# A nanobody against a carboxypeptidase-like regulatory domain

A loop tryptophan stands out in the binding site of this target, a carboxypeptidase-like regulatory domain-containing protein from Cyclobacteriaceae. Most of the remaining site lies in strands, and the binder is a 125-residue nanobody. All structures and outcomes described here are predicted by computation, and none has been measured.

Target: MEIKGKVLAKEGAPIEGATVMVVDGPGSWSDMAAITSKTGEFSLDVNEAGVFKVSVFFNNQSKNYSLEPSSKNQEIVFK

Starting nanobody: QVQLVESGGGVVQPGRSLRLSCAASGSTSGIYIVGWYRQAPGKQRELVASINIGTGTTNYADSVKGRFTISRDNSKNTMYLQMNSLKPEDTAVYYCYALKTLAILGGSEIMKAYWGQGTQVTVSS

Predicted structure:
């Protein structure tokens, strides 16, 4: 199962080099993290269905998001 | 495998300082992101500080900027969190973490996170 998508700035530009990291989830949640690509893309391979807490940090800012595994790309607007 | 061991936690009065240490052992090649998260009772884990070893770039939570400093001793495979001007709201279990590269796909770096067992910091009068 995957949580995949893009990290975008509030004007819609992709954010490269952001850290995307699972920090909580169902059961024995996954120890997966990623650095976003030039197009802002990431993928986290997770072990279970359910809601994962995903920490995103970039440029001296950080936020947590609630995400679920999906076949569709998810867009995270990072402020 | 990577093992991380935190130390330096304790009980201190508000306004005082603590220095946390995180020693890494095992297969540490490929670790380029290290840092600290904390978790207070009933709250989510939140980023405290991180450092990208390759670029030297640091990140801090707004709540700790100007008070906390992350650093590394390259010769000792150890990172530190200097915590100054401690407040009761800094009370939490502090976890060090390290991100080890597994692969690069489509320009995205895929990593595995390793966590320590945590060290308690309590700030109270």
């Amino acid at each position: 199962m995957e949580i995949k998508g893009k990290v975008l700035a509030k004007e819609g530009a992709p954010i490269e080099g952001a850290t995307v990291m699972v920090v909580d989830g169902p059961g024995s949640w996954s120890d997966m993290a990623a650095i976003t690509s030039k197009t802002g893309e990431f993928s986290l391979d997770v072990n279970e269905a359910g809601v994962f807490k995903v920490s995103v940090f970039f440029n001296n800012q950080s936020k947590n998001y609630s995400l679920e595994p999906s076949s569709k790309n998810q867009e995270i607007v990072f402020k | 495998q990577v093992q991380l061991v935190e130390s330096g936690g304790g009980v201190v009065q508000p306004g005082r300082s603590l220095r946390l240490s995180c020693a890494a052992s095992g297969s540490t090649s490929g670790i380029y992101i290290v840092g600290w998260y904390r978790q207070a009772p009933g709250k989510q884990r939140e980023l405290v500080a991180s450092i990208n070893i390759g670029t030297g770039t640091t990140n801090y939570a707004d709540s700790v900027k100007g008070r906390f400093t992350i650093s590394r001793d390259n010769s000792k495979n150890t990172m530190y969190l200097q915590m100054n001007s401690l407040k009761p709201e800094d009370t939490a279990v502090y976890y060090c973490y390290a991100l080890k590269t597994l692969a690069i796909l489509g320009g995205s770096e895929i990593m595995k996170a390793y966590w320590g067992q945590g060290t308690q910091v309590t700030v109270s009068s």

Numbering is sequential along each chain and follows no antibody scheme. Initially, the nanobody's CDR3 forms backbone hydrogen bonds with target Asp31, Ala33 and Ile35. Its framework covers target Met21, Val23 and Trp29, while CDR2 meets target Phe57 and Asn60. Edits always refer to the nanobody, and each variant is compared with the baseline, the best design up to that point.

## CDR3 along the target strand

M111L, in CDR3, causes a large decrease in predicted affinity. Met111 bonds through its backbone to target Ala33 and lies against Ala33, Ala34 and Ile35. With leucine the complex cannot be placed reliably, so no new contacts are available to explain the loss.

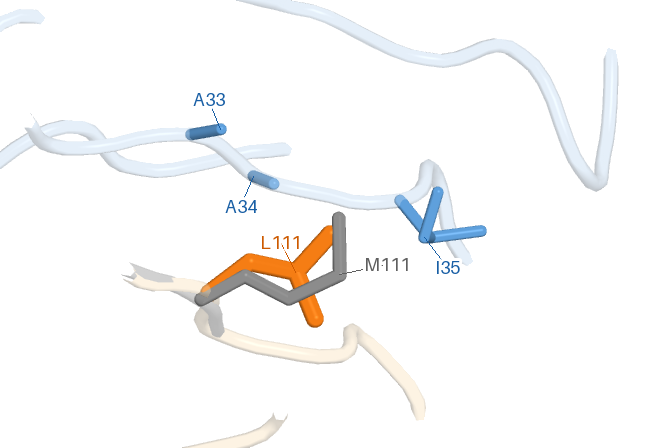
M111L beside target Ala33, Ala34 and Ile35, with the old side chain in gray, the new one in orange and target residues in blue. Dashes in these pictures mark polar contacts in a single prediction; the discussion ignores those that don't recur across predictions.

S50R/L99A/S108T is computed to be unfavorable. In CDR2, Arg50 keeps the contact with target Phe57 and adds a hydrogen bond to Thr19. In CDR3, Thr108 bonds to the backbone of target Glu41 in place of Ile35, and Ala99 no longer reaches Met21 or Ala33. That lost hydrophobic cover may contribute, although the edits cannot be separated.

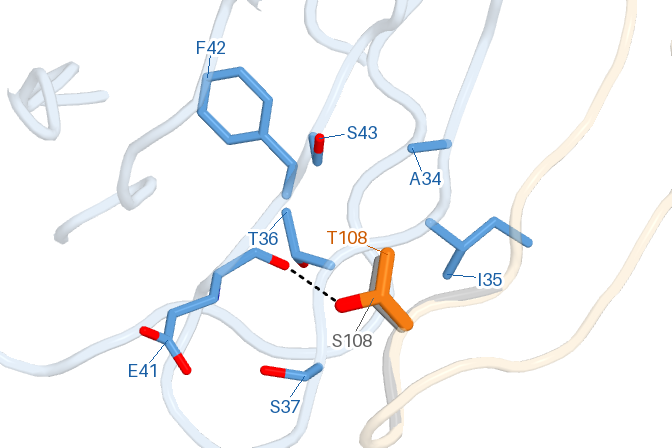
S108T with target Ile35, Glu41 and Phe42.

With S108I alone, predicted affinity increases, and this variant becomes the baseline. The serine's hydrogen bond to the target Ile35 backbone gives way to isoleucine contacts with Glu41 and Phe42. Covering the aromatic ring and the glutamate's carbon chain probably outweighs that bond, even though nanobody Ser50 and Tyr60 also lose contacts.

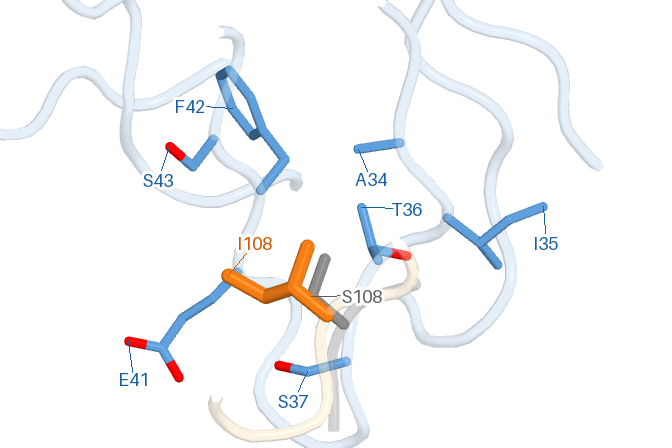
S108I with target Ile35, Glu41 and Phe42.

T58L/I108F/E109A decreases predicted affinity sharply. Phe108 spreads beyond target Glu41 and Phe42 to Thr36, Ser37 and Ser43, and Ala109 retains the backbone bond and contact with Ile35. In CDR2, Leu58 loses only a marginal contact with target Asn60. The broader footprint brings no net benefit, perhaps because it puts a hydrophobic ring over polar residues.

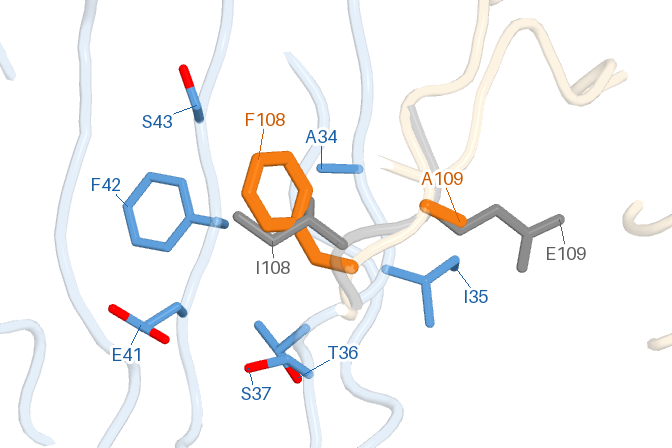
I108F and E109A with target Ile35, Thr36, Ser37, Glu41, Phe42 and Ser43.

The CDR3 pair E109I/M111L is computed to be favorable and is carried forward. Both positions keep their backbone bonds, to target Ile35 and Ala33 respectively, and Leu111 adds Ala34, which the methionine does not reach in the preceding baseline. Isoleucine favors strands and plausibly suits the nonpolar Ile35 better than glutamate does. Because M111L alone is strongly unfavorable in the starting design, its effect may depend on the residues at 108 and 109.

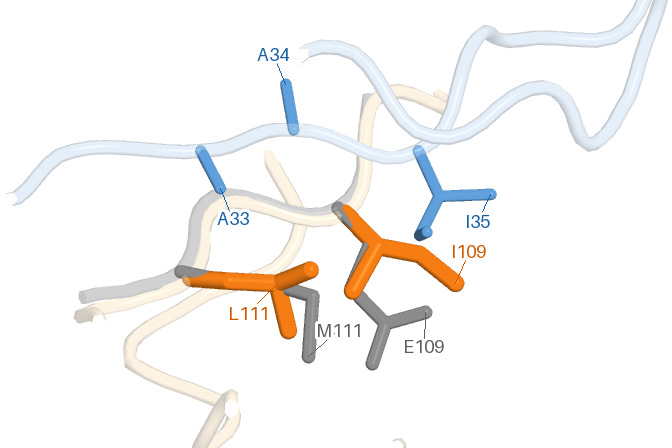
E109I and M111L with target Ala33, Ala34 and Ile35.

## The loops around target Ile35

Predicted affinity decreases greatly with Y32F/I108Y. In CDR1, Phe32 touches target Ile35 just as the tyrosine does. Tyr108 leaves target Glu41 and Phe42 for Ser37, and nanobody Leu99 loses target Ala33, suggesting that CDR3 sits less well.

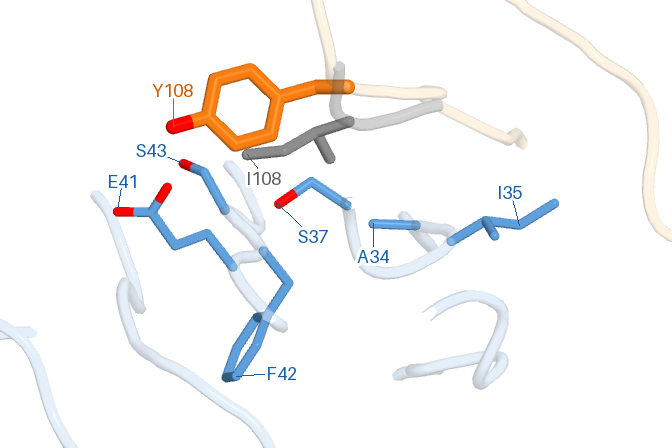
I108Y with target Ser37, Glu41 and Phe42.

Y32F/N59I/I109L is also computed to be unfavorable. Phe32 and Leu109 still meet target Ile35, and Ile59 in CDR2 still meets Phe57 and Asn60. These unchanged contacts do not explain the result, though the loss of a polar amide at 59 or of beta-branching at 109 could matter.

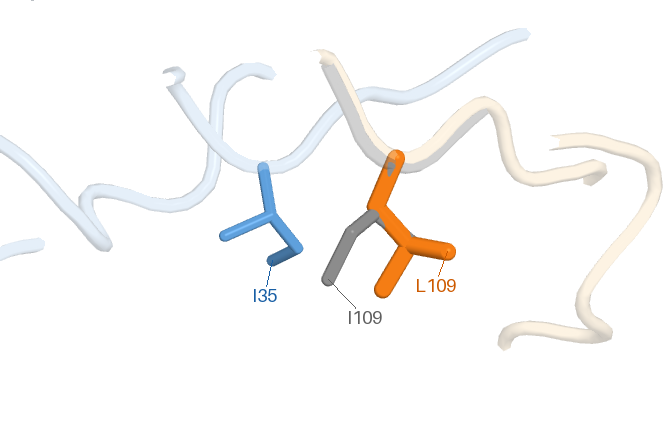
I109L with target Ile35.

For L99F/L111F/K112L, all in CDR3, the decrease in predicted affinity is large. The variant has no dependable modelled arrangement on the target. In the baseline, the two leucines flank target Ala33 and Lys112 forms a salt bridge with target Asp31. Crowding by two rings and removal of the charge are both possible causes.

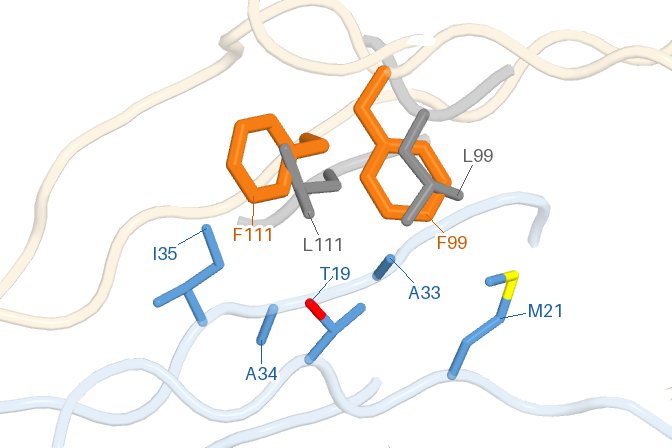
L99F and L111F with target Met21, Ala33, Ala34 and Ile35.

Y32L/G54R/L105I increases predicted affinity, and the baseline takes all three edits. Leu32 only grazes target Ile35, while position 54 in CDR2 and position 105 in CDR3 make no lasting target contact before or after. Elsewhere, nanobody Ser50 regains target Phe57, and nanobody Asn59 and Lys65 bond to the target Asn60 backbone. The benefit may therefore be indirect, arising from how the loops settle.

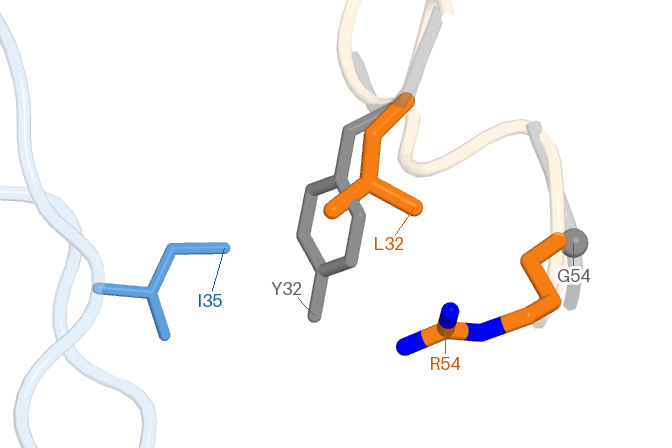
Y32L and G54R with target Ile35.

## The Phe42 patch and the Asp31–Ile35 edge

I108Y/K112Y lowers predicted affinity. Here Tyr108 covers target Thr36, Ser37, Glu41, Phe42 and Ser43. Tyr112 stays against target Asp31 but cannot form the lysine's salt bridge, a loss that the extra surface at 108 may not repay.

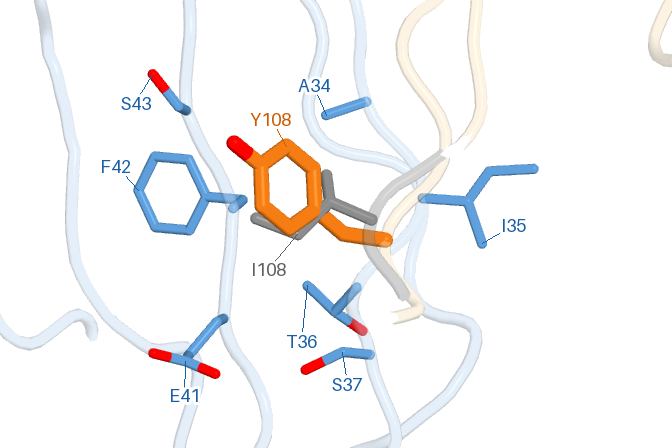
I108Y with target Thr36, Ser37, Glu41, Phe42 and Ser43.

I108R/L111F is computed to be strongly unfavorable. Arg108 touches target Glu41 and Phe42 without forming a salt bridge, and Phe111 keeps the leucine's partners. However, nanobody Ser50 and Asn59 lose their hold on target Phe57 and Asn60, respectively. Bulkier CDR3 side chains may shift the whole nanobody.

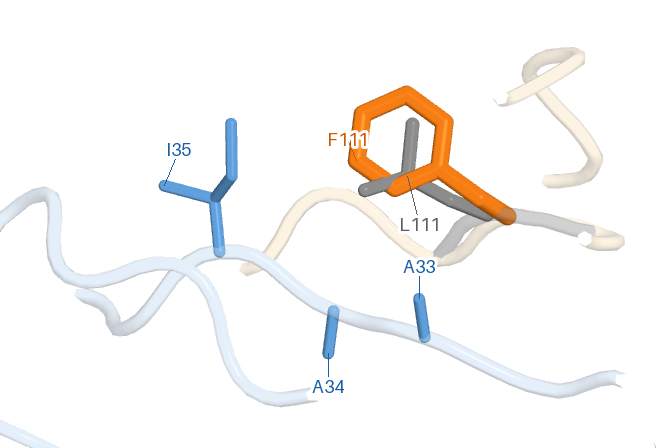
L111F with target Ala33, Ala34 and Ile35.

A similarly large decrease in predicted affinity follows I108F/L111F. Phe108 again extends to target Thr36, Ser37 and Ser43, and Phe111 stays on Ala33 through Ile35. The framework contacts rearrange, and CDR2 again loses the Ser50 contact and the Asn59 hydrogen bond. Every variant containing Phe111 fares much worse, which implicates the ring, although it is never tested alone.

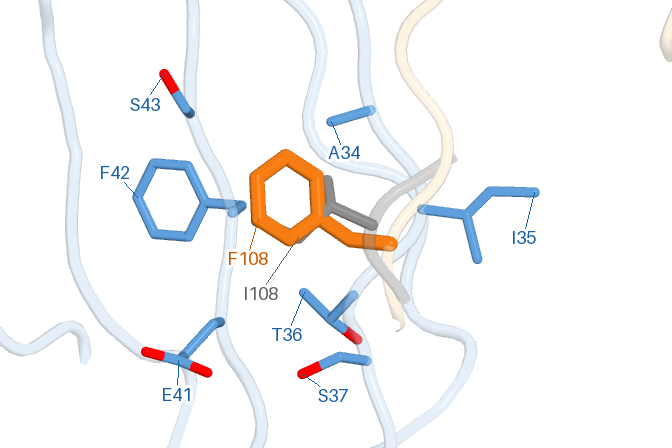
I108F with target Thr36, Ser37, Glu41, Phe42 and Ser43.

## CDR2 and the target Asn60 loop

Predicted affinity decreases with N59D/Y97F/I108L. Nanobody Asp59 preserves the hydrogen bonds to the backbone of target Asn59 and Asn60, and Phe97 in CDR3 remains on target Met21. Leu108 keeps target Glu41 but misses Phe42. That gap, or the new charge at 59, could account for the decrease.

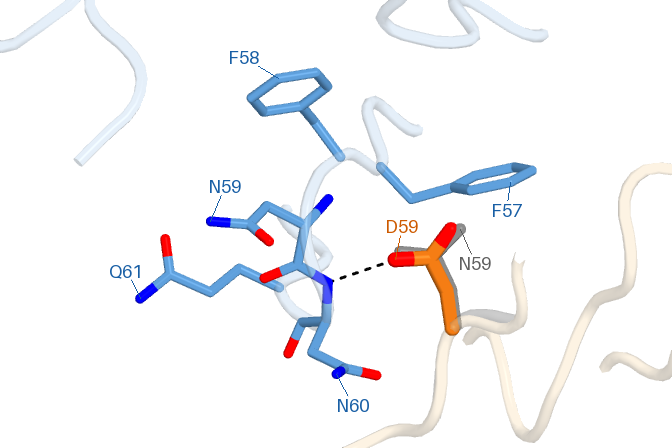
N59D with target Phe57, Asn59 and Asn60.

N59A/I110V is computed to be unfavorable. Ala59 touches target Phe57 but cannot make the asparagine's hydrogen bonds, and nanobody Lys65 also loses its bond to target Asn60. In CDR3, position 110 is peripheral with either side chain, so the weakened polar network is the likelier cause.

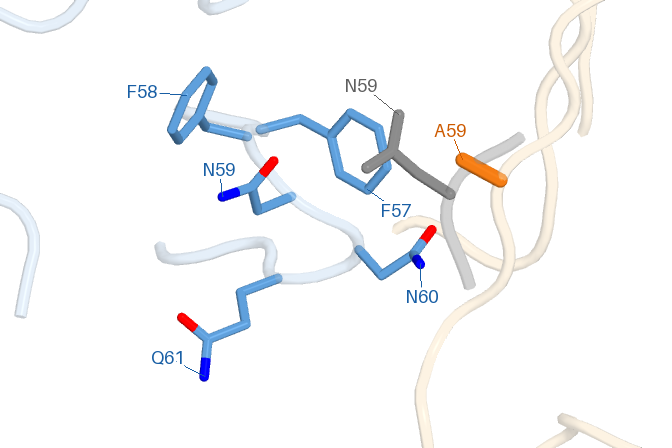
N59A with target Phe57, Asn59 and Asn60.

## CDR3 positions 108 to 110

I108R/I109P produces a steep decrease in predicted affinity. No reliable binding geometry emerges. Proline lacks the backbone NH used in strand pairing, so it may disrupt the link to target Ile35, while arginine replaces the hydrophobic side chain over Phe42.

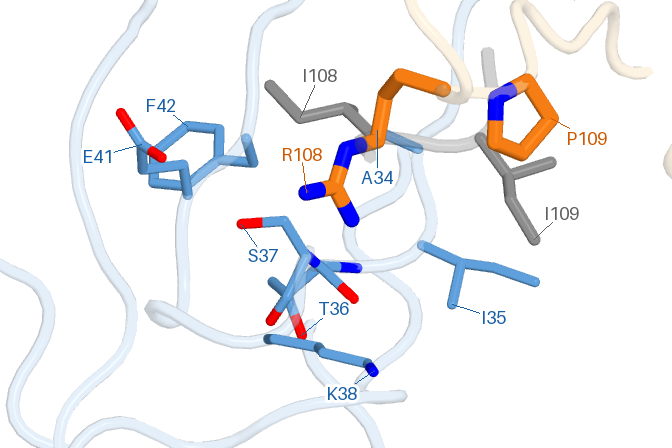
I108R and I109P laid onto the earlier design's pose, with target Ile35, Glu41 and Phe42.

S29F/T58I/I110M leaves predicted affinity essentially unchanged, and the baseline is retained. Position 29 in CDR1 stays clear of the target, and position 58 still just brushes target Asn60. Met110 rests on target Ser43, where the isoleucine makes only glancing contacts with Met32, Ala33 and Ser43. These peripheral positions appear to tolerate the changes.

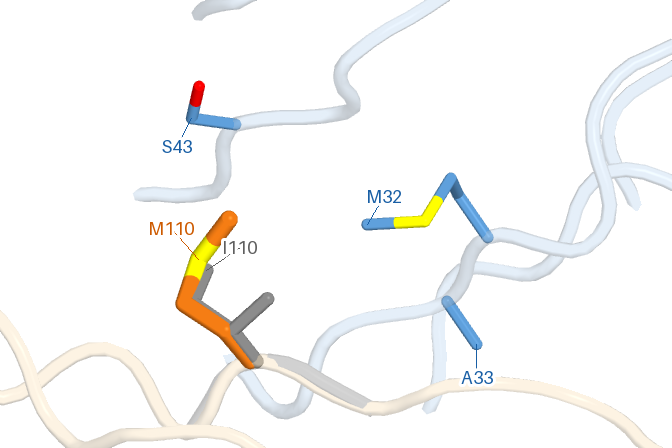
I110M with target Met32, Ala33 and Ser43.

## The complete interface

The best design carries Y32L/G54R/L105I/S108I/E109I/M111L. Its predicted affinity is far higher than that of the starting nanobody, and its interface is modelled with confidence.

Final nanobody: QVQLVESGGGVVQPGRSLRLSCAASGSTSGILIVGWYRQAPGKQRELVASINIRTGTTNYADSVKGRFTISRDNSKNTMYLQMNSLKPEDTAVYYCYALKTLAIIGGIIILKAYWGQGTQVTVSS

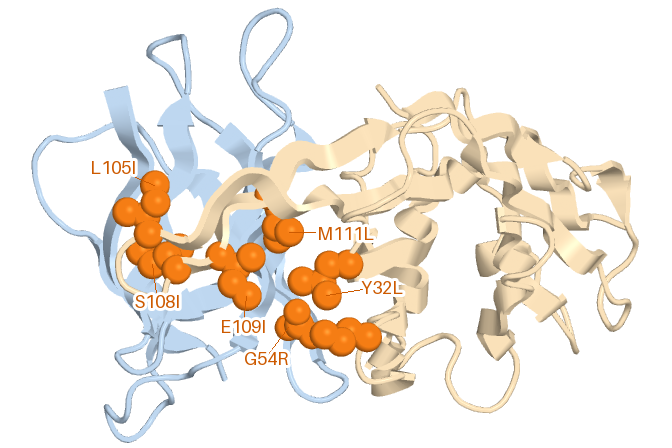
The final complex, with the target in pale blue, the nanobody in pale orange and side chains that differ from the start as orange spheres.

The predictions favor a CDR3 that pairs with the target backbone, joining nanobody positions 109, 111 and 113 to target Ile35, Ala33 and Asp31. Along it they favor medium-sized aliphatic side chains: Ile108 over target Phe42, Ile109 together with Leu111 along Ile35 and Ala33, and Leu99 on Met21 and Ala33. Only the isoleucine at 108 is shown to help on its own.

The preferred polar partners are nanobody Lys112 for target Asp31, and nanobody Asn59 and Lys65 for the target Asn60 loop. Nanobody Tyr37, Leu47 and Trp115 cover target Met21, Val23, Trp29 and Phe57, but are never varied.

The predictions disfavor variants with aromatic rings at 108 or 111, arginine at 108, proline at 109, or replacements at 59, 99 or 112, although each of these is seen only alongside other edits. On this surface, a close fit that preserves backbone pairing appears to matter more than a larger contact area.